The target was a DUF4845 domain-containing protein from Chromatiaceae, or possibly one domain of it. Its binding site combined a helical segment near the N-terminus with an extended strand and the adjoining loop. The binder was a 74-residue minibinder. All structures and binding outcomes described here were computed, and none was measured experimentally.

Target sequence: MLALAAFFVTLLVRMGPSYMTYFQVRSLMDRVIEKPELRGAGTRQVLAAVSRQLYIDGVRTVDKSDFQIKREGNEVFLVLDYQAQEHLGFNVDVLMHFEHRVPFPPRP

Starting binder sequence: SEEEKKKYFKEFLEGFLPPQVKFLLEISGDYNEEKAEKTLKKALEKADEMLENGESEFTFEVGRPIKLTILLNN

A model of the two together, with the target as the first chain:
């Protein structure tokens, strides 16, 4: 019981940083869309702001290529989509797929 | 054998998945026992379907939209 429980706790700890990075970047996205200098900004300017914020926050496993600006009707979204993979042992892997979307304010 | 691999894979999932589902639901703010059991049941049902169909992966969603794909490599 103890050894088996320790094994599964070790797997959780191995995957934990990926989960924490996701929530860190999710919070980062909320902060970027609130920046007043980005109102009316184009795709290039928004992605540059994301890249700068990733650098400031020390995020190294996610970069601007994991982000897209998508237009759906009159709405514009900043979309995060990335994956992390861990080997769990034996012949089993887990692929963690993280996705988050935040609406970007339209021009007034 | 293939039957032994399927058995070990299912036993591994039964030990691995409950703490992952619990943890992900808790940090997402959506944890309750009913939701955790439902998520776990659905994941194990998809694993069974994967094995019956001779596939090597299945995907399920936990909480607000984190998706886990479990791959069984031969």
């Amino acid at each position: 019981m103890l050894a088996l429980a320790a094994f599964f706790v070790t797997l959780l700890v191995r995957m934990g940083p990926s989960y924490m990075t996701y929530f860190q970047v999710r919070s980062l996205m909320d902060r970027v869309i609130e920046k007043p200098e980005l109102r009316g900004a184009g795709t290039r300017q928004v992605l540059a702001a994301v890249s700068r914020q990733l650098y400031i926050d020390g995020v190294r496993t996610v970069d601007k290529s994991d982000f897209q600006i998508k237009r759906e009707g009159n709405e514009v979204f900043l979309v995060l989509d990335y994956q992390a993979q861990e080997h769990l042992g034996f012949n089993v892997d887990v692929l963690m797929h993280f996705e988050h979307r935040v609406p970007f304010p339209p021009r007034p | 054998s293939e039957e032994e691999k399927k058995k070990y894979f299912k036993e591994f999932l039964e030990g691995f998945l409950p703490p992952q589902v619990k943890f992900l639901l808790e940090i997402s703010g959506d944890y309750n026992e009913e939701k955790a059991e439902k998520t776990l049941k659905k994941a194990l049902e998809k694993a069974d379907e994967m094995l019956e169909n001779g596939e090597s992966e299945f995907t399920f969603e936990v909480g607000r939209p984190i998706k886990l794909t479990i791959l069984l490599n031969n």

The binder's first helix lay against the target's helical segment and reached target L88 and V92, while its second strand paired with the target's strand. Each trial edited the baseline, the best design up to that point.

## Trial 1: L71I

L71I, in the binder's second strand, was predicted to strengthen binding. Like leucine, isoleucine kept a backbone hydrogen bond with target D93 and packed against it. Elsewhere, binder Q20 gained contact with target L12, and binder T69 stopped packing against target L95. Beta-branched residues favor strands, so isoleucine may have steadied the pairing. The edit entered the baseline.

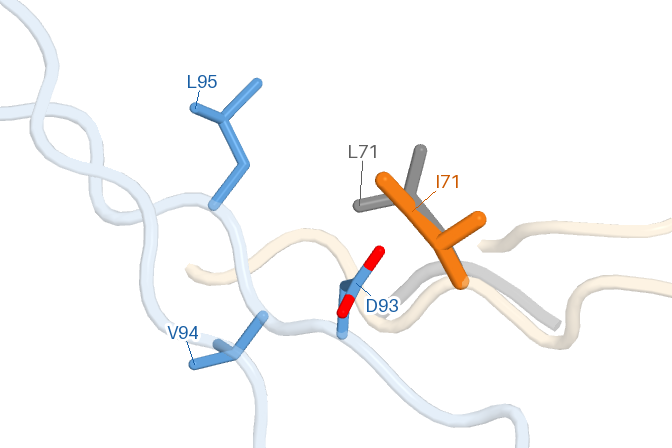
L71I near target D93, V94 and L95, with the old side chain in gray, the new one in orange and target residues in blue. These views use one predicted model apiece and draw its polar contacts as dashes; some don't hold up in repeat predictions, and the text doesn't count them.

## Trial 2: F9L, P65Y, T69I

With F9L, P65Y and T69I together, predicted binding was much weaker. In the baseline, helical F9 packed against target V92, loop residue P65 grazed target Y22, H97 and E99, and strand residue T69 shared a backbone hydrogen bond with target L95. The variant could not be placed reliably on the target, so no single edit could be blamed. All three were dropped.

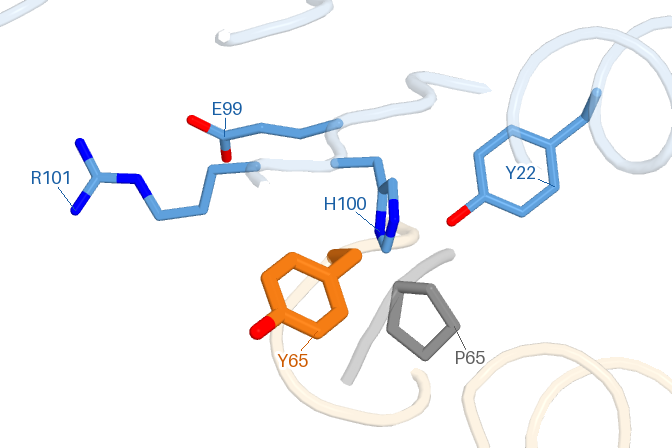
P65Y with target Y22, E99, H100 and R101.

## Trial 3: L68Y

The strand edit L68Y was predicted to weaken binding greatly. Leucine had packed against target V94 and M96, whereas the tyrosine variant had no dependable bound structure. A larger, rigid ring with a polar hydroxyl probably fitted this hydrophobic spot poorly. L68 stayed.

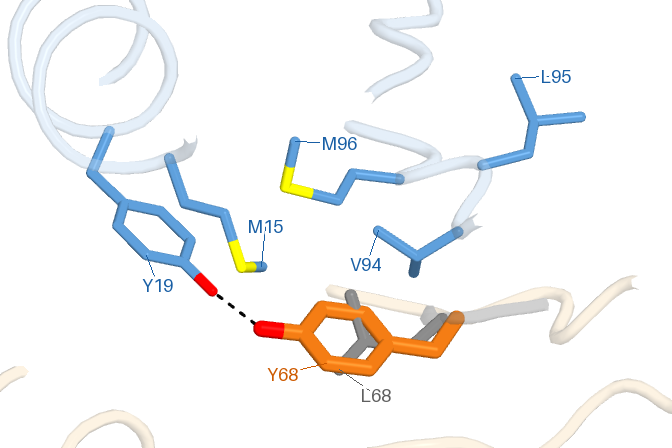
L68Y with target M15, Y19, V94, L95 and M96.

## Trial 4: F12M

The design carrying F12M, in the first helix, was predicted to bind more weakly. Phenylalanine had contacted target F8, L11, L88 and V92. Methionine kept V92 and reached target F7 but lost the rest, and binder Q20 and F23 both lost contact with target L12. A broad ring seemed to bridge this hydrophobic surface better than a narrow, flexible chain. The edit was discarded.

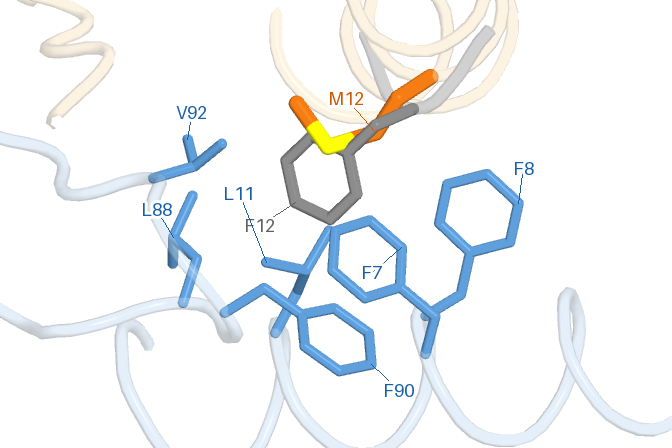
F12M among target F7, F8, L11, L88, F90 and V92.

## Trial 5: F23Y, I66A, T69E

Combining F23Y in the first helix with I66A and T69E in the second strand made predicted binding far weaker. Binder F23 had packed against target L12 and Y19, I66 against target F98, and T69 had paired with target L95. No trustworthy complex emerged. The added hydroxyl, the lost hydrophobic bulk or the new charge could each have contributed, and none was retained.

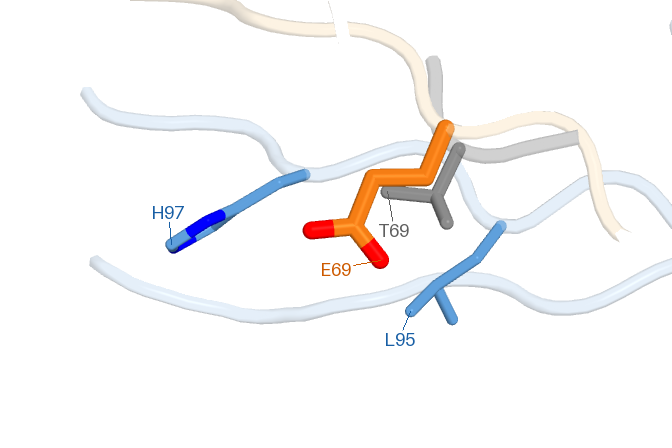
T69E beside target L95 and H97.

## Trial 6: I66V

I66V, in the second strand, was predicted to weaken binding. Valine still packed against target F98, but binder F12 and F16 lost target F8, and binder Q20 lost target L12. Shortening the side chain by one carbon may have shifted how the binder sat, loosening its helix contacts. Isoleucine was kept.

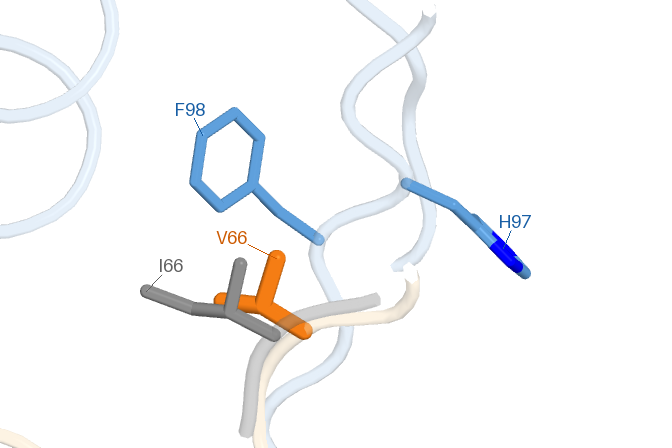
I66V beside target H97 and F98.

## Trial 7: Q20V

Predicted binding was much weaker with Q20V, in the first helix. Glutamine had packed against target L12 and M15 and formed a hydrogen bond with target Y19. With valine, the binder's placement became uncertain. Valine is shorter, lacks the hydrogen-bonding amide and is less suited to helices, any of which could explain the loss. The baseline was unchanged.

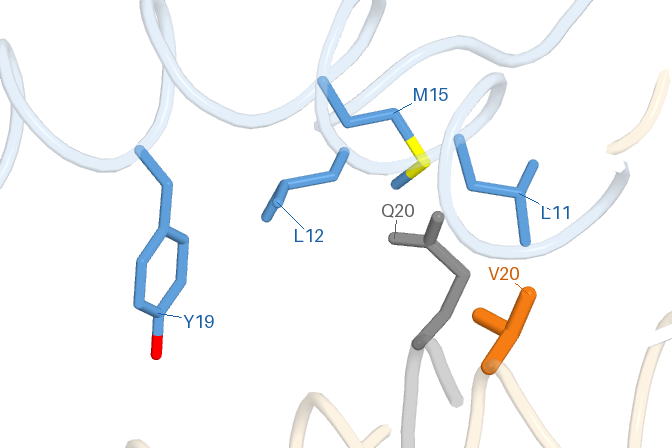
Q20V with target L11, L12, M15 and Y19.

## Trial 8: Y8F

Y8F, in the first helix, was predicted to strengthen binding greatly. Tyrosine had made no persistent contact with the target, whereas phenylalanine packed against F90 in the target's loop. Removing the hydroxyl probably let the ring settle against this nonpolar partner without the cost of shedding water from a polar group. Y8F joined L71I in the baseline.

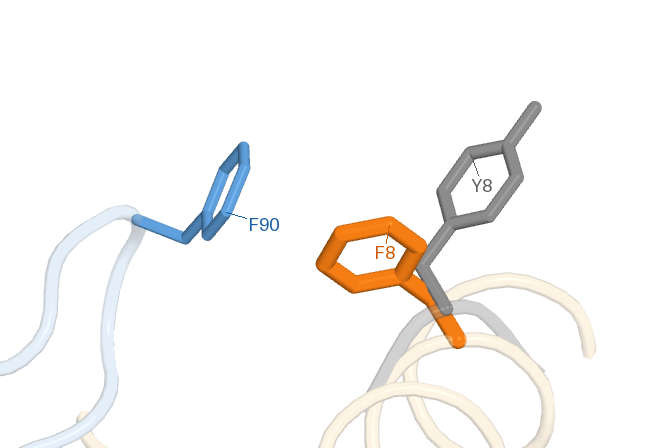
Y8F beside target F90.

## Trial 9: L24I, L44Y, P65G

The variant with L24I, L44Y and P65G was predicted to bind far more weakly. L24, in the first helix, had packed against target Y19, and loop residue P65 had only brushed target Y22. L44, in the second helix, had no regular target contact, so any effect there was probably through the binder's own fold. No reliable bound arrangement was found, and the edits' effects could not be separated. The set was rejected.

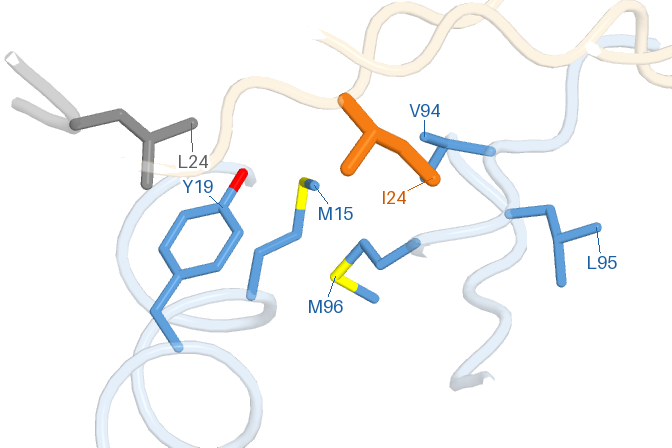
L24I, with the variant overlaid on the earlier design's pose, near target M15, Y19, V94, L95 and M96.

## Trial 10: K42E

K42E, in the second helix, was predicted to weaken binding sharply. Neither side chain touched the target consistently. Nevertheless, binder F12 lost target F8 and L11, and binder F16 lost target F8, while binder T69 regained packing against target L95. The contacts did not explain how this distant charge reversal acted. Lysine remained.

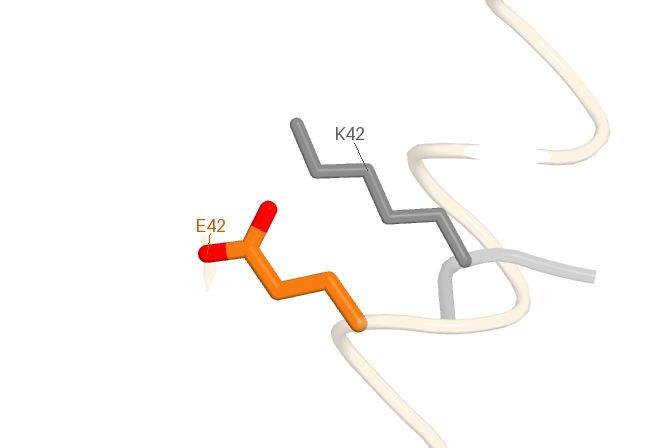
K42E, with no target residue close enough to be drawn.

## Trial 11: F16I

With F16I, in the first helix, predicted binding was far weaker. Phenylalanine had spanned target F8, L11, M15 and L88, and the isoleucine variant yielded no credible complex. Hydrophobicity alone appeared insufficient here, since a smaller, branched side chain probably could not cover the same surface. The edit was dropped.

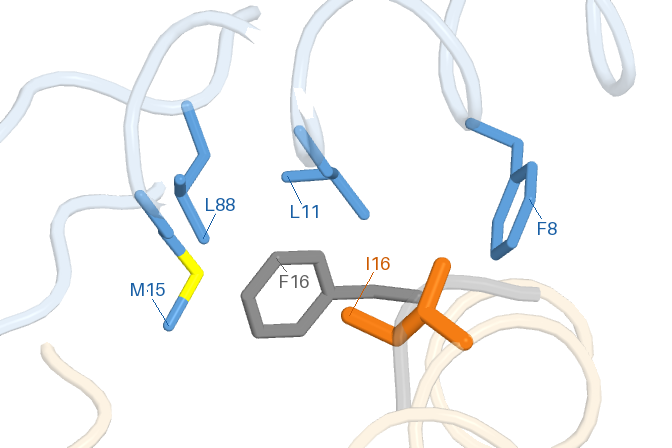
F16I among target F8, L11, M15 and L88.

## Trial 12: I66Y, K67N, T69R

Three edits in the second strand, I66Y, K67N and T69R, were together predicted to weaken binding greatly. I66 had packed against target Y22, F23 and F98, while K67 and T69 formed backbone hydrogen bonds with target H97 and L95, respectively. The variant's position on the target was unresolved. Crowding by tyrosine or asparagine's low strand preference were possible causes, but no edit was isolated. None was adopted.

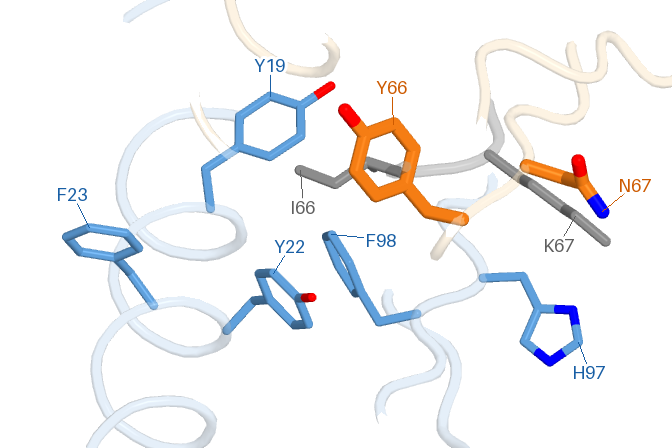
I66Y and K67N with target Y19, Y22, F23, H97 and F98.

## Trial 13: I71V

The design with I71V, in the second strand, was predicted to bind much more weakly. Valine preserved the backbone hydrogen bond with target D93 but no longer packed against it. Leucine and isoleucine had both made that contact, suggesting that the position needed side-chain reach and that beta branching alone was not enough. I71 was retained.

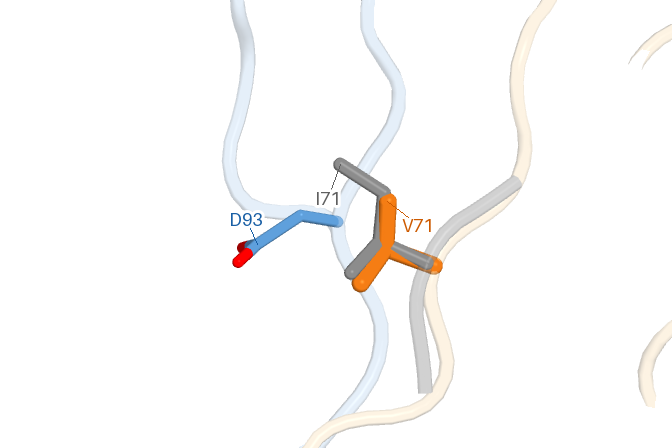
I71V beside target D93.

## Trial 14: K5G

K5G, near the start of the first helix, made predicted binding much weaker. Lysine had only skimmed target N91, and glycine made no lasting contact. Binder F12 also lost target F8, L11 and F90, although binder T69 gained packing against target L95. Glycine tends to destabilize helices and may have loosened the segment carrying the binder's aromatic residues. The baseline kept K5.

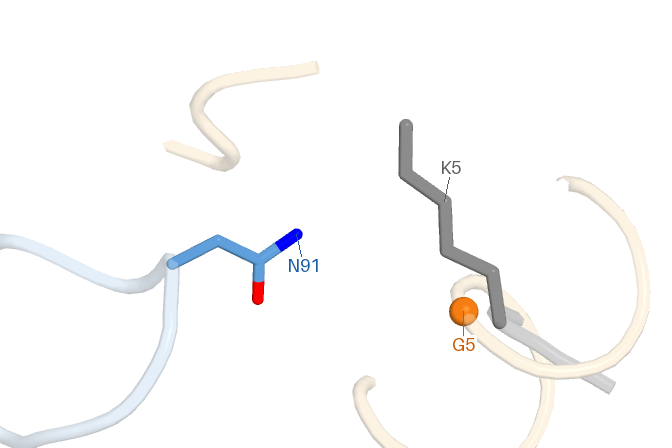
K5G near target N91.

## Trial 15: I27M, S28W, T69I

I27M and S28W in the first helix, with T69I in the second strand, were predicted to weaken binding considerably. Methionine kept isoleucine's contact with target F23 but lost target M20. Serine had scarcely reached target F23, whereas tryptophan packed against target Y22, F23 and R26. I69 kept the backbone bond with target L95 and added packing there.

Meanwhile, binder F12 lost target F7, Q20 lost target L12, and I71 stopped packing against target D93. The new contacts apparently did not offset these losses, though responsibility could not be assigned to one edit. All three were discarded.

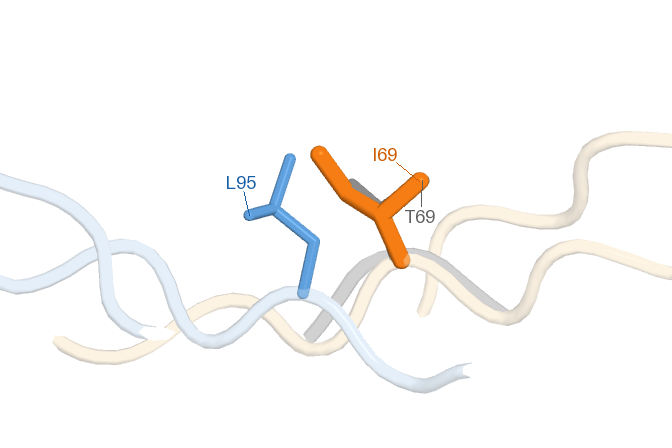
T69I beside target L95.

## Trial 16: L24I, I27L, P65G

With L24I and I27L in the first helix and P65G in the loop, predicted binding was stronger. I24 maintained packing against target Y19, and L27 added Y19 to the existing contacts with target M20 and F23. Where proline had lightly touched target Y22, glycine formed a backbone hydrogen bond with target E99. Proline lacks a backbone NH and restricts the chain, so replacing it plausibly let the strand pairing extend. Binder Q20, F23 and S28 also gained packing against target Y19, G16 and F23, respectively.

The gain belonged to the set, which was carried forward. L24I and P65G had also appeared in trial 9, which made L44Y the likelier cause of that loss, although compensation by I27L remained possible.

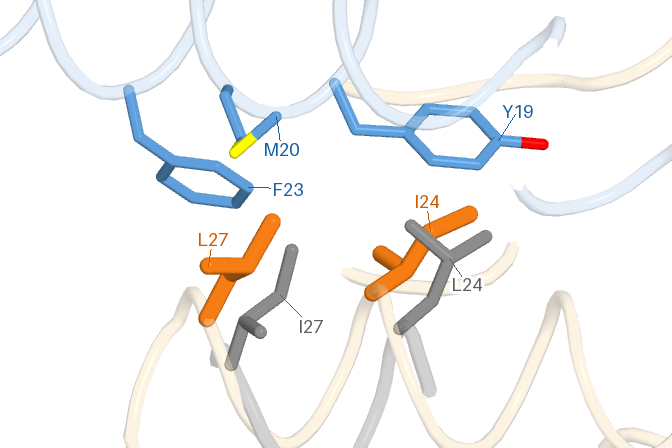
I27L and L24I with target Y19, M20 and F23.

## Final design and target preferences

The best design came from trial 16 and carried Y8F, L24I, I27L, P65G and L71I. It was predicted to bind much more tightly than the starting design, with a confidently modelled interface.

Final binder sequence: SEEEKKKFFKEFLEGFLPPQVKFILELSGDYNEEKAEKTLKKALEKADEMLENGESEFTFEVGRGIKLTIILNN

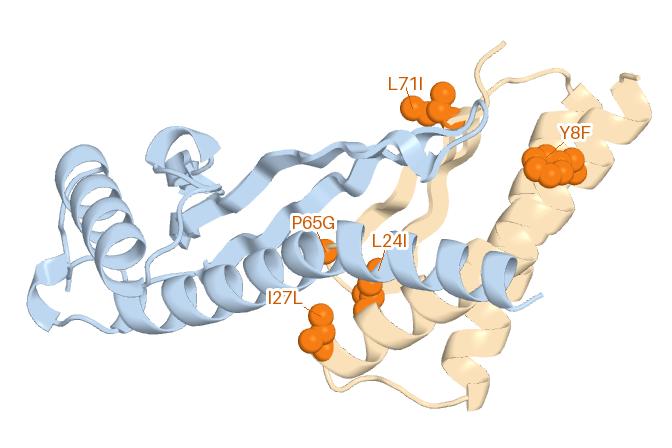
The final complex, with the target in pale blue, the binder in pale orange and side chains that differ from the start as orange spheres.

The predictions favored a binder helix with a largely aromatic face. Binder F8 met target F90, and F9 met target V92, while F12 and F16 together covered target F7, F8, L11, M15, L88, F90 and V92. Phenylalanine was preferred to tyrosine at binder position 8 and to the nonaromatic replacements tried at 12 and 16. Further along, binder Q20 supplied a hydrogen bond to target Y19, with hydrophobic F23, I24 and L27 packed around the same residue.

They also favored a binder strand paired through its backbone with target N91, D93, L95, H97 and E99, using binder N73, I71, T69, K67 and G65, respectively. Medium-sized aliphatic side chains suited this strand: isoleucine at 66 against target Y22, F23 and F98, leucine at 68 against target V94 and M96, and isoleucine at 71 against target D93.

The changes to avoid, according to the predictions, were valine at binder positions 20, 66 and 71, tyrosine at 68, glycine at helical position 5 and the charge reversal at 42. Extra contacts in one region were no guarantee of tighter predicted binding when packing elsewhere was lost.